# Substitutions in a minibinder against a nucleotidase

The target is a nucleotidase from Eubacteriales, or possibly one domain of it. Its site includes a pocket around an aspartate, flanked by helices and loops, and an adjoining surface bearing tyrosine, tryptophan and proline.

Target sequence: MRIGIDLDGTIADNLELLVQTMNHYCSKDLCGEEIYQYNLCEVYNIKEEQFIQLMEEKEEEIIIKSPIISFASESIHKLVLEGWEVHIITARSPRYQGATEKWLQEKEIPFTGLHLLDSHNKLEICQQLGVKLMVEDNIHNAYQLNGGGIPIILFDAPHNRHWPWQGIRCKSWQEIYSFVKNHRFCP

The starting minibinder, 65 residues long, meets this site with its N-terminal loop and helices 1 and 3.

Starting sequence: RSYSFFFIFSSKDELFEMAKNFVKSNGGPEELAEEFAQELRENPTTYSEIIELFSRIAERIARSR

Predicted complex (target, then binder):
Amino acid sequence: MRIGIDLDGTIADNLELLVQTMNHYCSKDLCGEEIYQYNLCEVYNIKEEQFIQLMEEKEEEIIIKSPIISFASESIHKLVLEGWEVHIITARSPRYQGATEKWLQEKEIPFTGLHLLDSHNKLEICQQLGVKLMVEDNIHNAYQLNGGGIPIILFDAPHNRHWPWQGIRCKSWQEIYSFVKNHRFCP
Amino acid sequence: RSYSFFFIFSSKDELFEMAKNFVKSNGGPEELAEEFAQELRENPTTYSEIIELFSRIAERIARSR
Repeated sequence: MRIGIDLDGTIADNLELLVQTMNHYCSKDLCGEEIYQYNLCEVYNIKEEQFIQLMEEKEEEIIIKSPIISFASESIHKLVLEGWEVHIITARSPRYQGATEKWLQEKEIPFTGLHLLDSHNKLEICQQLGVKLMVEDNIHNAYQLNGGGIPIILFDAPHNRHWPWQGIRCKSWQEIYSFVKNHRFCP
Repeated sequence: RSYSFFFIFSSKDELFEMAKNFVKSNGGPEELAEEFAQELRENPTTYSEIIELFSRIAERIARSR
């Protein structure tokens, strides 16, 4: 059986570095819990063009320096040992392939496939791969995939808490693993 | 380019597509998905009002079962 896993915000704990970068640029002092939506232009009240330019300068550094989300490596190893094929499906540009592979190796994240889409449109690749389950932190992506028939575990984050979600929500990788194990998503 | 992998831009077209996907994810019919998207197109709304409308649509779908 195949599981899809988002990278940024789900395996890679980017939020603190992203907030630090935005606070510095915007002369603000927000914390991660104050990031109430995924659209940082709205949160920080800056224009899209300014945000894009800043990310062109900073996002590779954030990619390289991001810590792993607690217990992500251990939990994903357990999924692999139980026969899951792990596919990492990310909106990152293919230009970050090398940095992404190096980071995944350094953090000991096992995977069957790595898919850098340069897009938040993940439905087609999930259907082509035949994933039975997708783990996502982005509520927009969760609606897209769930609306397209892909079962979702929403990984809890400040930016997804205000949106209605009646599906599965997990606050930790231990909860994700426990849910997968107990709900008979067996090969 | 119009996006970063750290967030999704909330353009009108993206919001309308999100609304349709939300209706589908809740088991609602395509006609309701189009209706909800059109309501968002015609009415300027705040972020909190948009979230409230999503919650009302979910409740409406649940009651129709």

All structures and binding outcomes here are computed rather than measured. Substitutions are always in the binder, and each mutant is compared with the parent, the best design so far.

## 1. S4T, S25H, I51H

Loop residue Ser4 grazes the target, Ser25 in helix 1 rests on target Asn146, and Ile51 in helix 3 on target His162 and Trp163. Checked computationally, the mutant looks like a major downgrade. No reliable pose emerges. Polar histidine may suit the aromatic surface less well than isoleucine, but the effects cannot be separated.

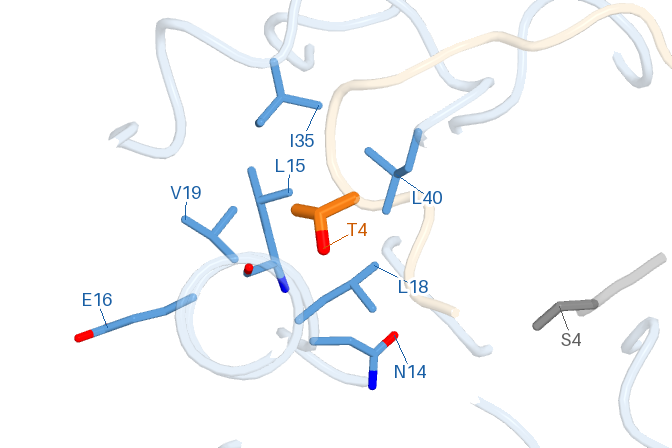
S4T laid onto the parent's pose near target Leu15 and Leu18, with the old side chain gray, the new orange and target residues blue. These views use one predicted model apiece and draw its polar contacts as dashes; the text counts only contacts that most of the models share.

## 2. Y47F

Tyr47 in helix 3 lies against target Tyr36, Gln37 and Trp163, hydrogen-bonding to Trp163 and the Tyr36 backbone. When Y47F is introduced, predicted binding improves. Phe47 gives up the hydrogen bonds, keeps the packing and also reaches target His162. The hydroxyl may not repay the cost of shedding its water. This mutant becomes the parent.

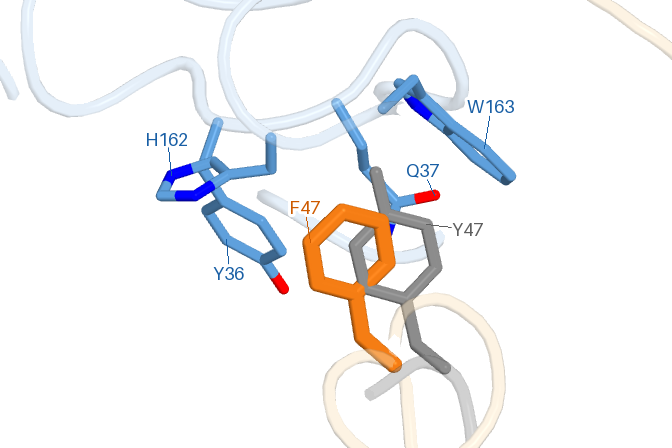
Y47F with target Tyr36, Gln37, His162 and Trp163.

## 3. E14D, M18R, I51L

In helix 1, Glu14 has no persistent contact, while Met18 nestles against target His140, Tyr143 and Trp163. Ile51 touches target His162 and Trp163. As modelled, these substitutions severely impair binding. Leu51 keeps its partners, but Arg18 retains only His140, suggesting that a charge fits poorly in this aromatic cluster. The parent stays.

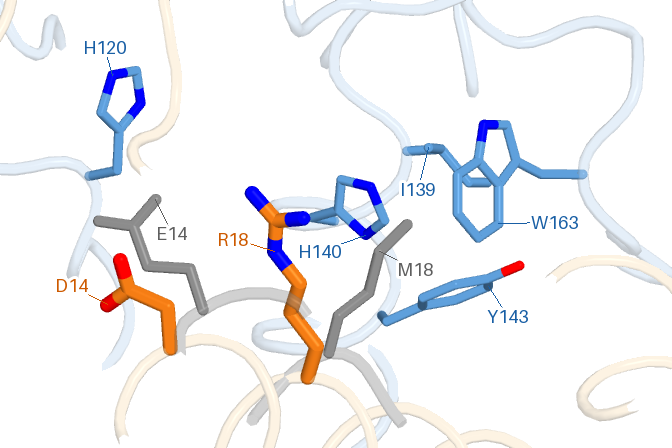
M18R and E14D with target His140, Tyr143 and Trp163.

## 4. F5Y, F6L, F22I, S25R

Phe5 occupies the pocket formed by target Asp8, Glu59, Ile63, Ala91, Arg92 and Tyr96. Phe6 lies beside target Leu18 and Ile62, Phe22 on target Tyr143 and Pro164, and Ser25 on target Asn146. Relative to the parent, the mutant is predicted to bind far more poorly. It has no dependable pose, perhaps because several fitted rings change at once.

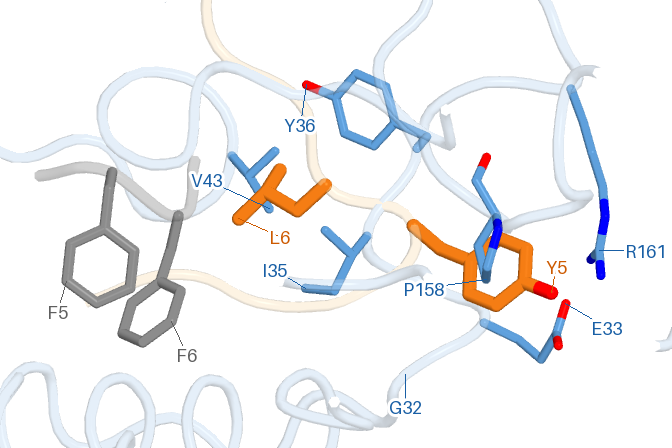
F5Y and F6L laid onto the parent's pose near target Ile35, Tyr36 and Pro158.

## 5. F6W, K24Q, F47T, I51N

Phe6 contacts target Leu18 and its neighbours, Lys24 touches target Gly147, and Phe47 and Ile51 cover target His162 and Trp163. The predicted interaction suffers greatly. The binder cannot be placed with confidence. Small polar residues plausibly strip helix 3 of hydrophobic surface, though the bulkier Trp6 could also contribute.

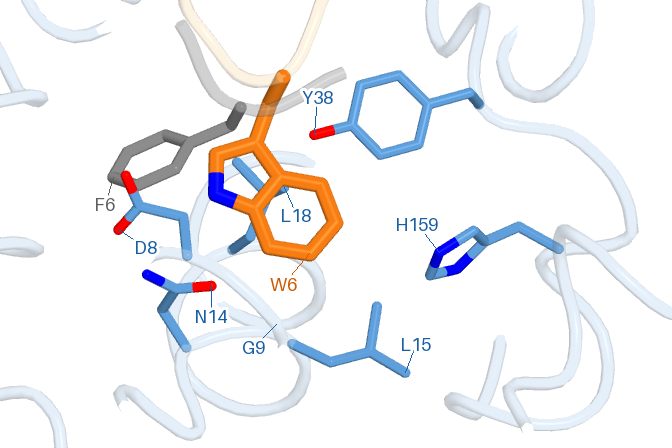
F6W with target Asp8, Asn14, Leu15 and Leu18.

## 6. N21D, S55R, A58E

Asn21 in helix 1 meets target Tyr143 and Gln144, while Ser55 and Ala58 in helix 3 only brush target Pro164 and Gln166, respectively. Against the parent, the predicted advantage goes to the mutant. Asp21 hydrogen-bonds to target His140, Arg55 to the His162 backbone, and Glu58 to Gln166. These bonds may secure the rim of the hydrophobic patch. All three substitutions carry forward.

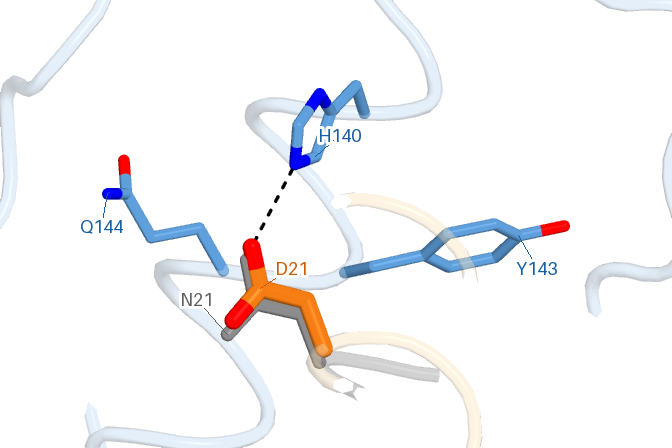
N21D with target His140, Tyr143 and Gln144.

## 7. F54N

Phe54 in helix 3 sits against target Tyr143, Trp163 and Pro164. The computed result of F54N is a steep downgrade, with no trustworthy pose. This lone substitution shows that the position matters: a small amide probably cannot replace the ring's nonpolar packing, whether against the target or within the binder.

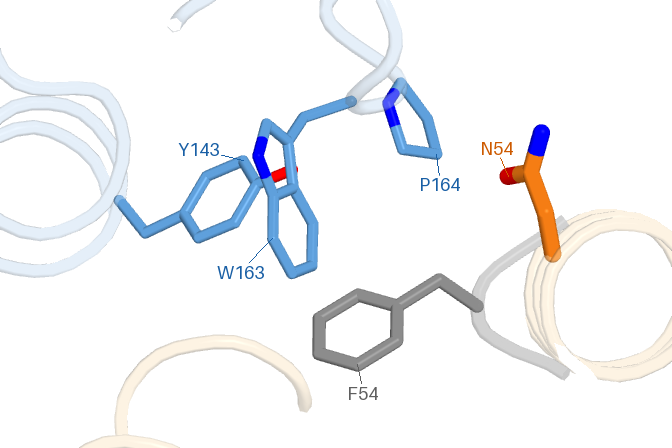
F54N laid onto the parent's pose beside target Tyr143, Trp163 and Pro164.

## 8. F7P

Loop residue Phe7 leans on target Tyr38. Introducing F7P leaves predicted binding essentially unchanged. Pro7 still touches Tyr38, so an aromatic ring seems unnecessary here. The parent is retained.

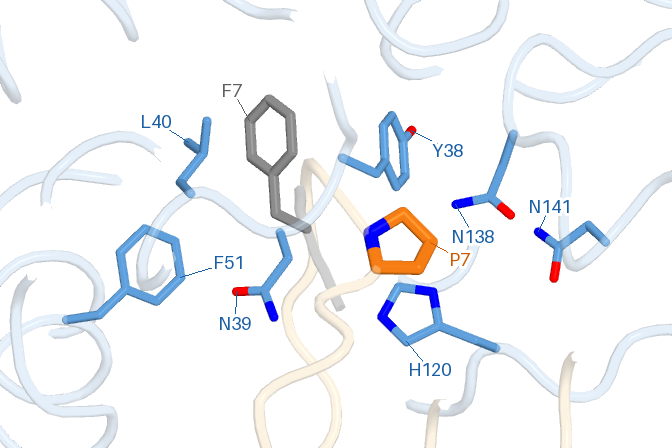
F7P with target Tyr38, Asn39 and Asn138.

## 9. F5I, M18E, F22V, E58N

Phe5 fills the pocket, Met18 and Phe22 flank target Tyr143, and Glu58 bonds to target Gln166. In the model, these substitutions sharply impair binding. The pose shifts: Ile5 loses target Asp8 and Tyr96, and both Glu18 and Val22 leave Tyr143. Asn58 bonds to the target Gly147 backbone instead. Smaller or charged replacements probably loosen both pocket and helical patch.

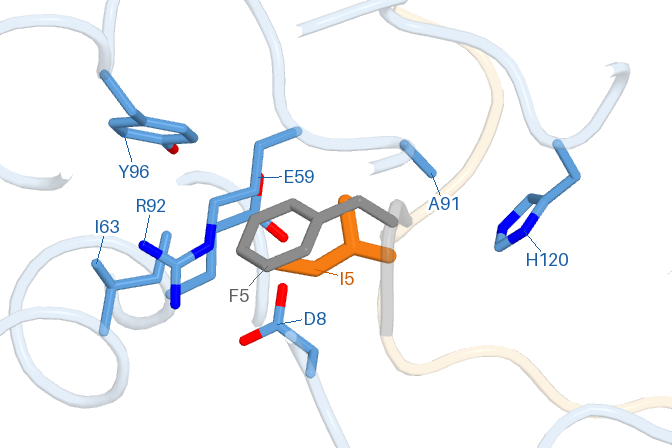
F5I with target Asp8, Glu59, Ile63 and Tyr96.

## 10. R1G, Y3F, K12M

Arg1 and Lys12 have no lasting contacts in this parent, while Tyr3 touches target Asp118 and hydrogen-bonds to its backbone. The mutant is predicted to be an equivalent binder. Phe3 trades that bond for wider packing along target Asp118, Ser119 and His120, possibly an even exchange. Gly1 and Met12 remain unengaged, and the parent stands.

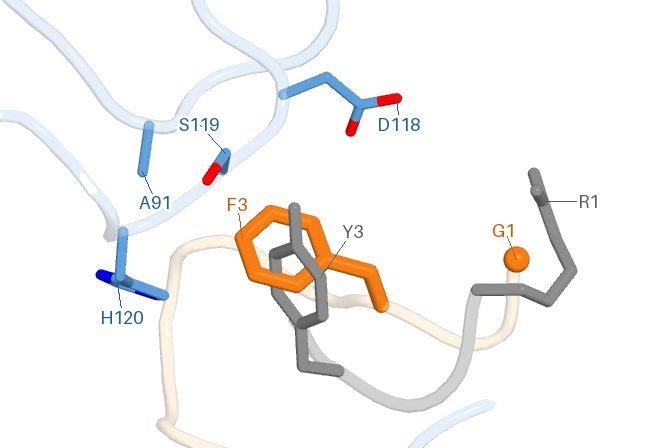
Y3F and R1G with target Asp118, Ser119 and His120.

## 11. S4G, D21V, E58D

Ser4 hydrogen-bonds to target Glu59 and His120, Asp21 to target His140, and Glu58 to target Gln166. The modelled interaction suffers badly. All these bonds vanish, although Val21 still touches target Tyr143 and Gln144. Lost polar contacts and a more flexible loop are plausible causes, but none is isolated.

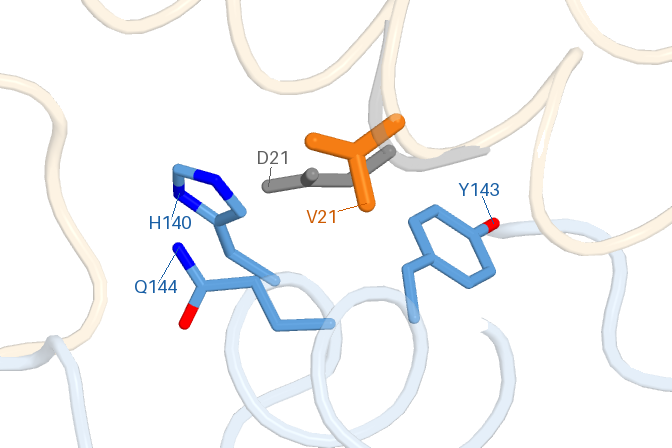
D21V with target His140, Tyr143 and Gln144.

## 12. I8F

Loop residue Ile8 rests on target His120. Mutant and parent tie in predicted binding. Phe8 only skims target Tyr38, Asn39 and His120, so its extra bulk apparently finds no snug site. Ile8 stays.

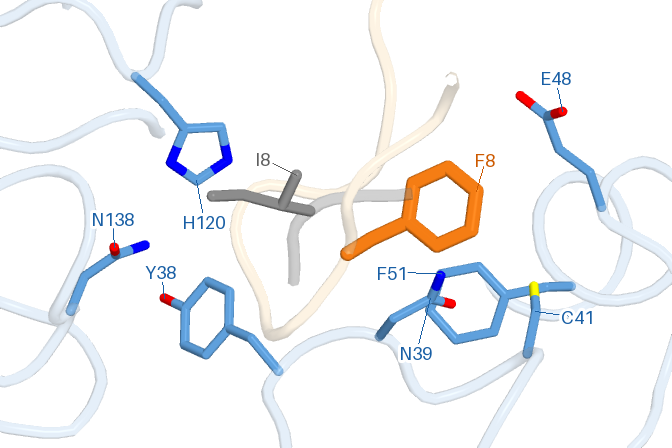
I8F with target Tyr38, Asn39 and His120.

## 13. F5L, S25A, F54W

Phe5 reaches target Tyr96 in the pocket, Ser25 hydrogen-bonds to target Asn146, and Phe54 covers target Tyr143, Trp163 and Pro164. By computation, the mutant is a large downgrade. Leu5 loses Tyr96, as isoleucine did, and Ala25 loses the Asn146 bonds. Trp54 keeps the same partners, though its size could strain the fit. Any of these might be responsible.

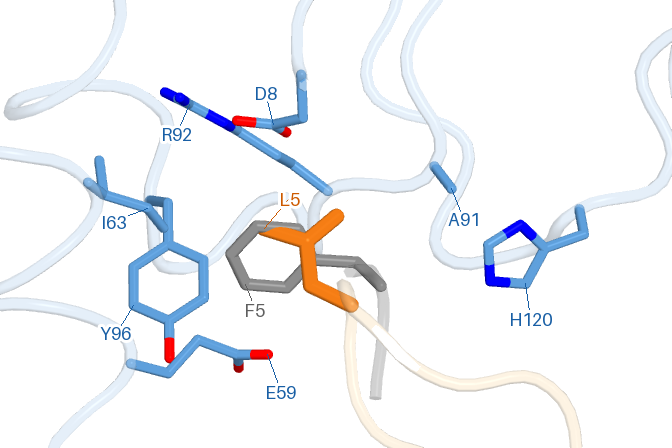
F5L with target Asp8, Ile63, Arg92 and Tyr96.

## 14. Y3F, F7P, S10I, T45K

Tyr3 bonds to the target Asp118 backbone, Phe7 touches target Tyr38, Ser10 barely reaches target Glu48, and Thr45 has no stable contact. With these loop substitutions, predicted binding improves. Ile10 packs on target Tyr38 and Trp163, and Pro7 now lies against target Asp137, Asn138 and His159. Phe3 spreads along target residues 118–120, Ile8 gains target Ile35 and Tyr36, and Lys45 stays free.

Since F7P and Y3F appeared in neutral mutants earlier, the hydrophobic Ile10 is a likely contributor, perhaps resettling the loop together with Pro7. All four substitutions enter the parent.

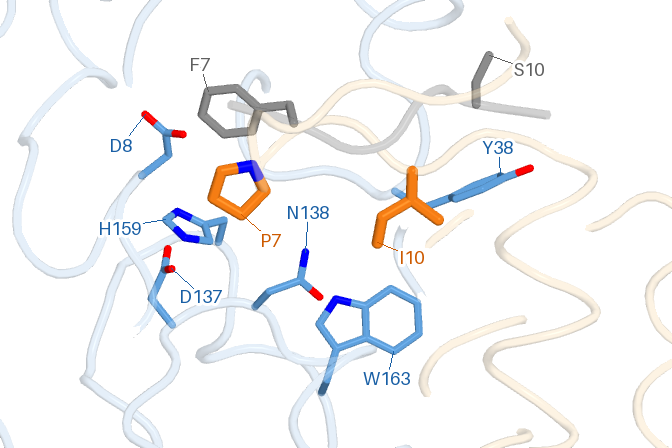
F7P and S10I, with the old binder laid onto the new pose, near target Tyr38, Asn138, His159 and Trp163.

## 15. F6L, F22Y, I51L

Phe6 spans target Asn14, Leu18, Met55, Glu59 and Ile62. Phe22 meets target Tyr143 and Pro164, and Ile51 target His162 and Trp163. Relative to the parent, the mutant is a poorer binder in the model. Tyr22 and Leu51 keep their partners, whereas Leu6 holds only Leu18. An underfilled site at position 6 is the likeliest explanation, and the parent remains.

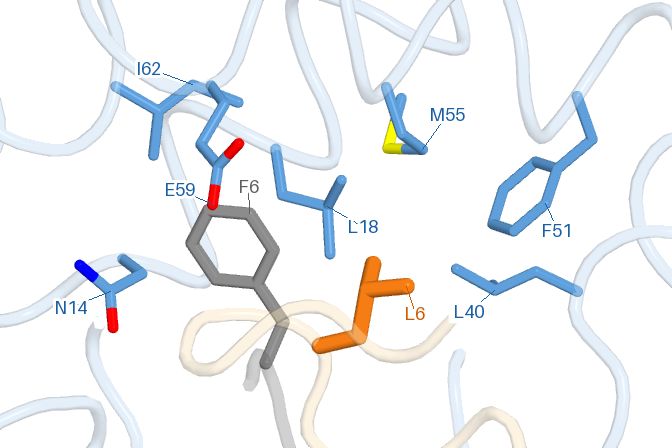
F6L with target Asn14, Leu18, Met55, Glu59 and Ile62.

## 16. E58A

Glu58 touches and hydrogen-bonds to target Gln166. The predicted interaction is essentially unaffected by E58A. Ala58 loses the contact, so this bond appears dispensable, and the gain in mutant 6 more likely comes from Asp21 or Arg55. The parent keeps Glu58.

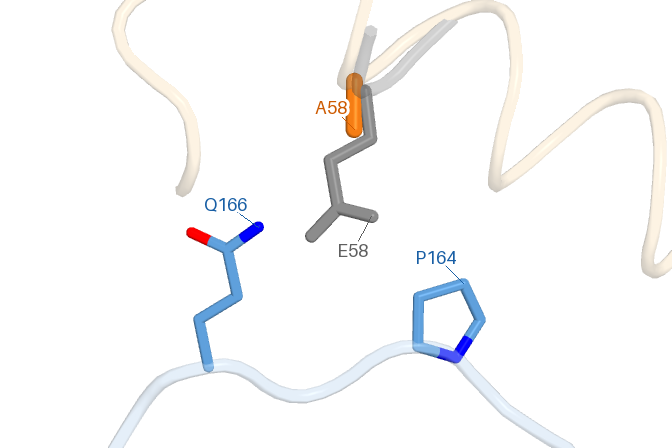
E58A with target Pro164 and Gln166.

## What the target favors

The best design is mutant 14, carrying Y3F, F7P, S10I, N21D, T45K, Y47F, S55R and A58E. It is predicted to bind far better than the start, with a confidently modelled interface.

Final sequence: RSFSFFPIFISKDELFEMAKDFVKSNGGPEELAEEFAQELRENPKTFSEIIELFRRIEERIARSR

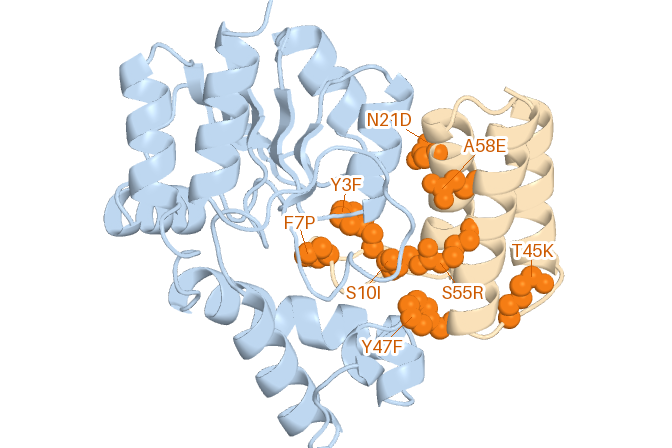
The final complex, with the target pale blue, the binder pale orange and side chains differing from the start as orange spheres.

The predictions favor two hydrophobic anchors. In the binder's loop, Phe5 fills the pocket extending to target Tyr96, and Phe6 covers target Leu18, Met55 and Ile62. On the helices, Met18, Phe22, Phe47, Ile51 and Phe54 cover the surface around target Tyr143, His162, Trp163 and Pro164. Ile10 joins them at target Trp163. Single substitutions support phenylalanine over tyrosine at 47 and over asparagine at 54; the other anchor preferences are inferred from combined changes.

At the rim, the models favor hydrogen-bonding side chains: Asp21 toward target His140, Ser25 toward target Asn146, and Arg55 toward the target His162 backbone. Binder positions 7, 8 and 58 tolerate the alternatives tested. The predictions argue against shrinking the loop's rings at 5 and 6, placing a charge at 18, or putting polar residues at 51 and 54.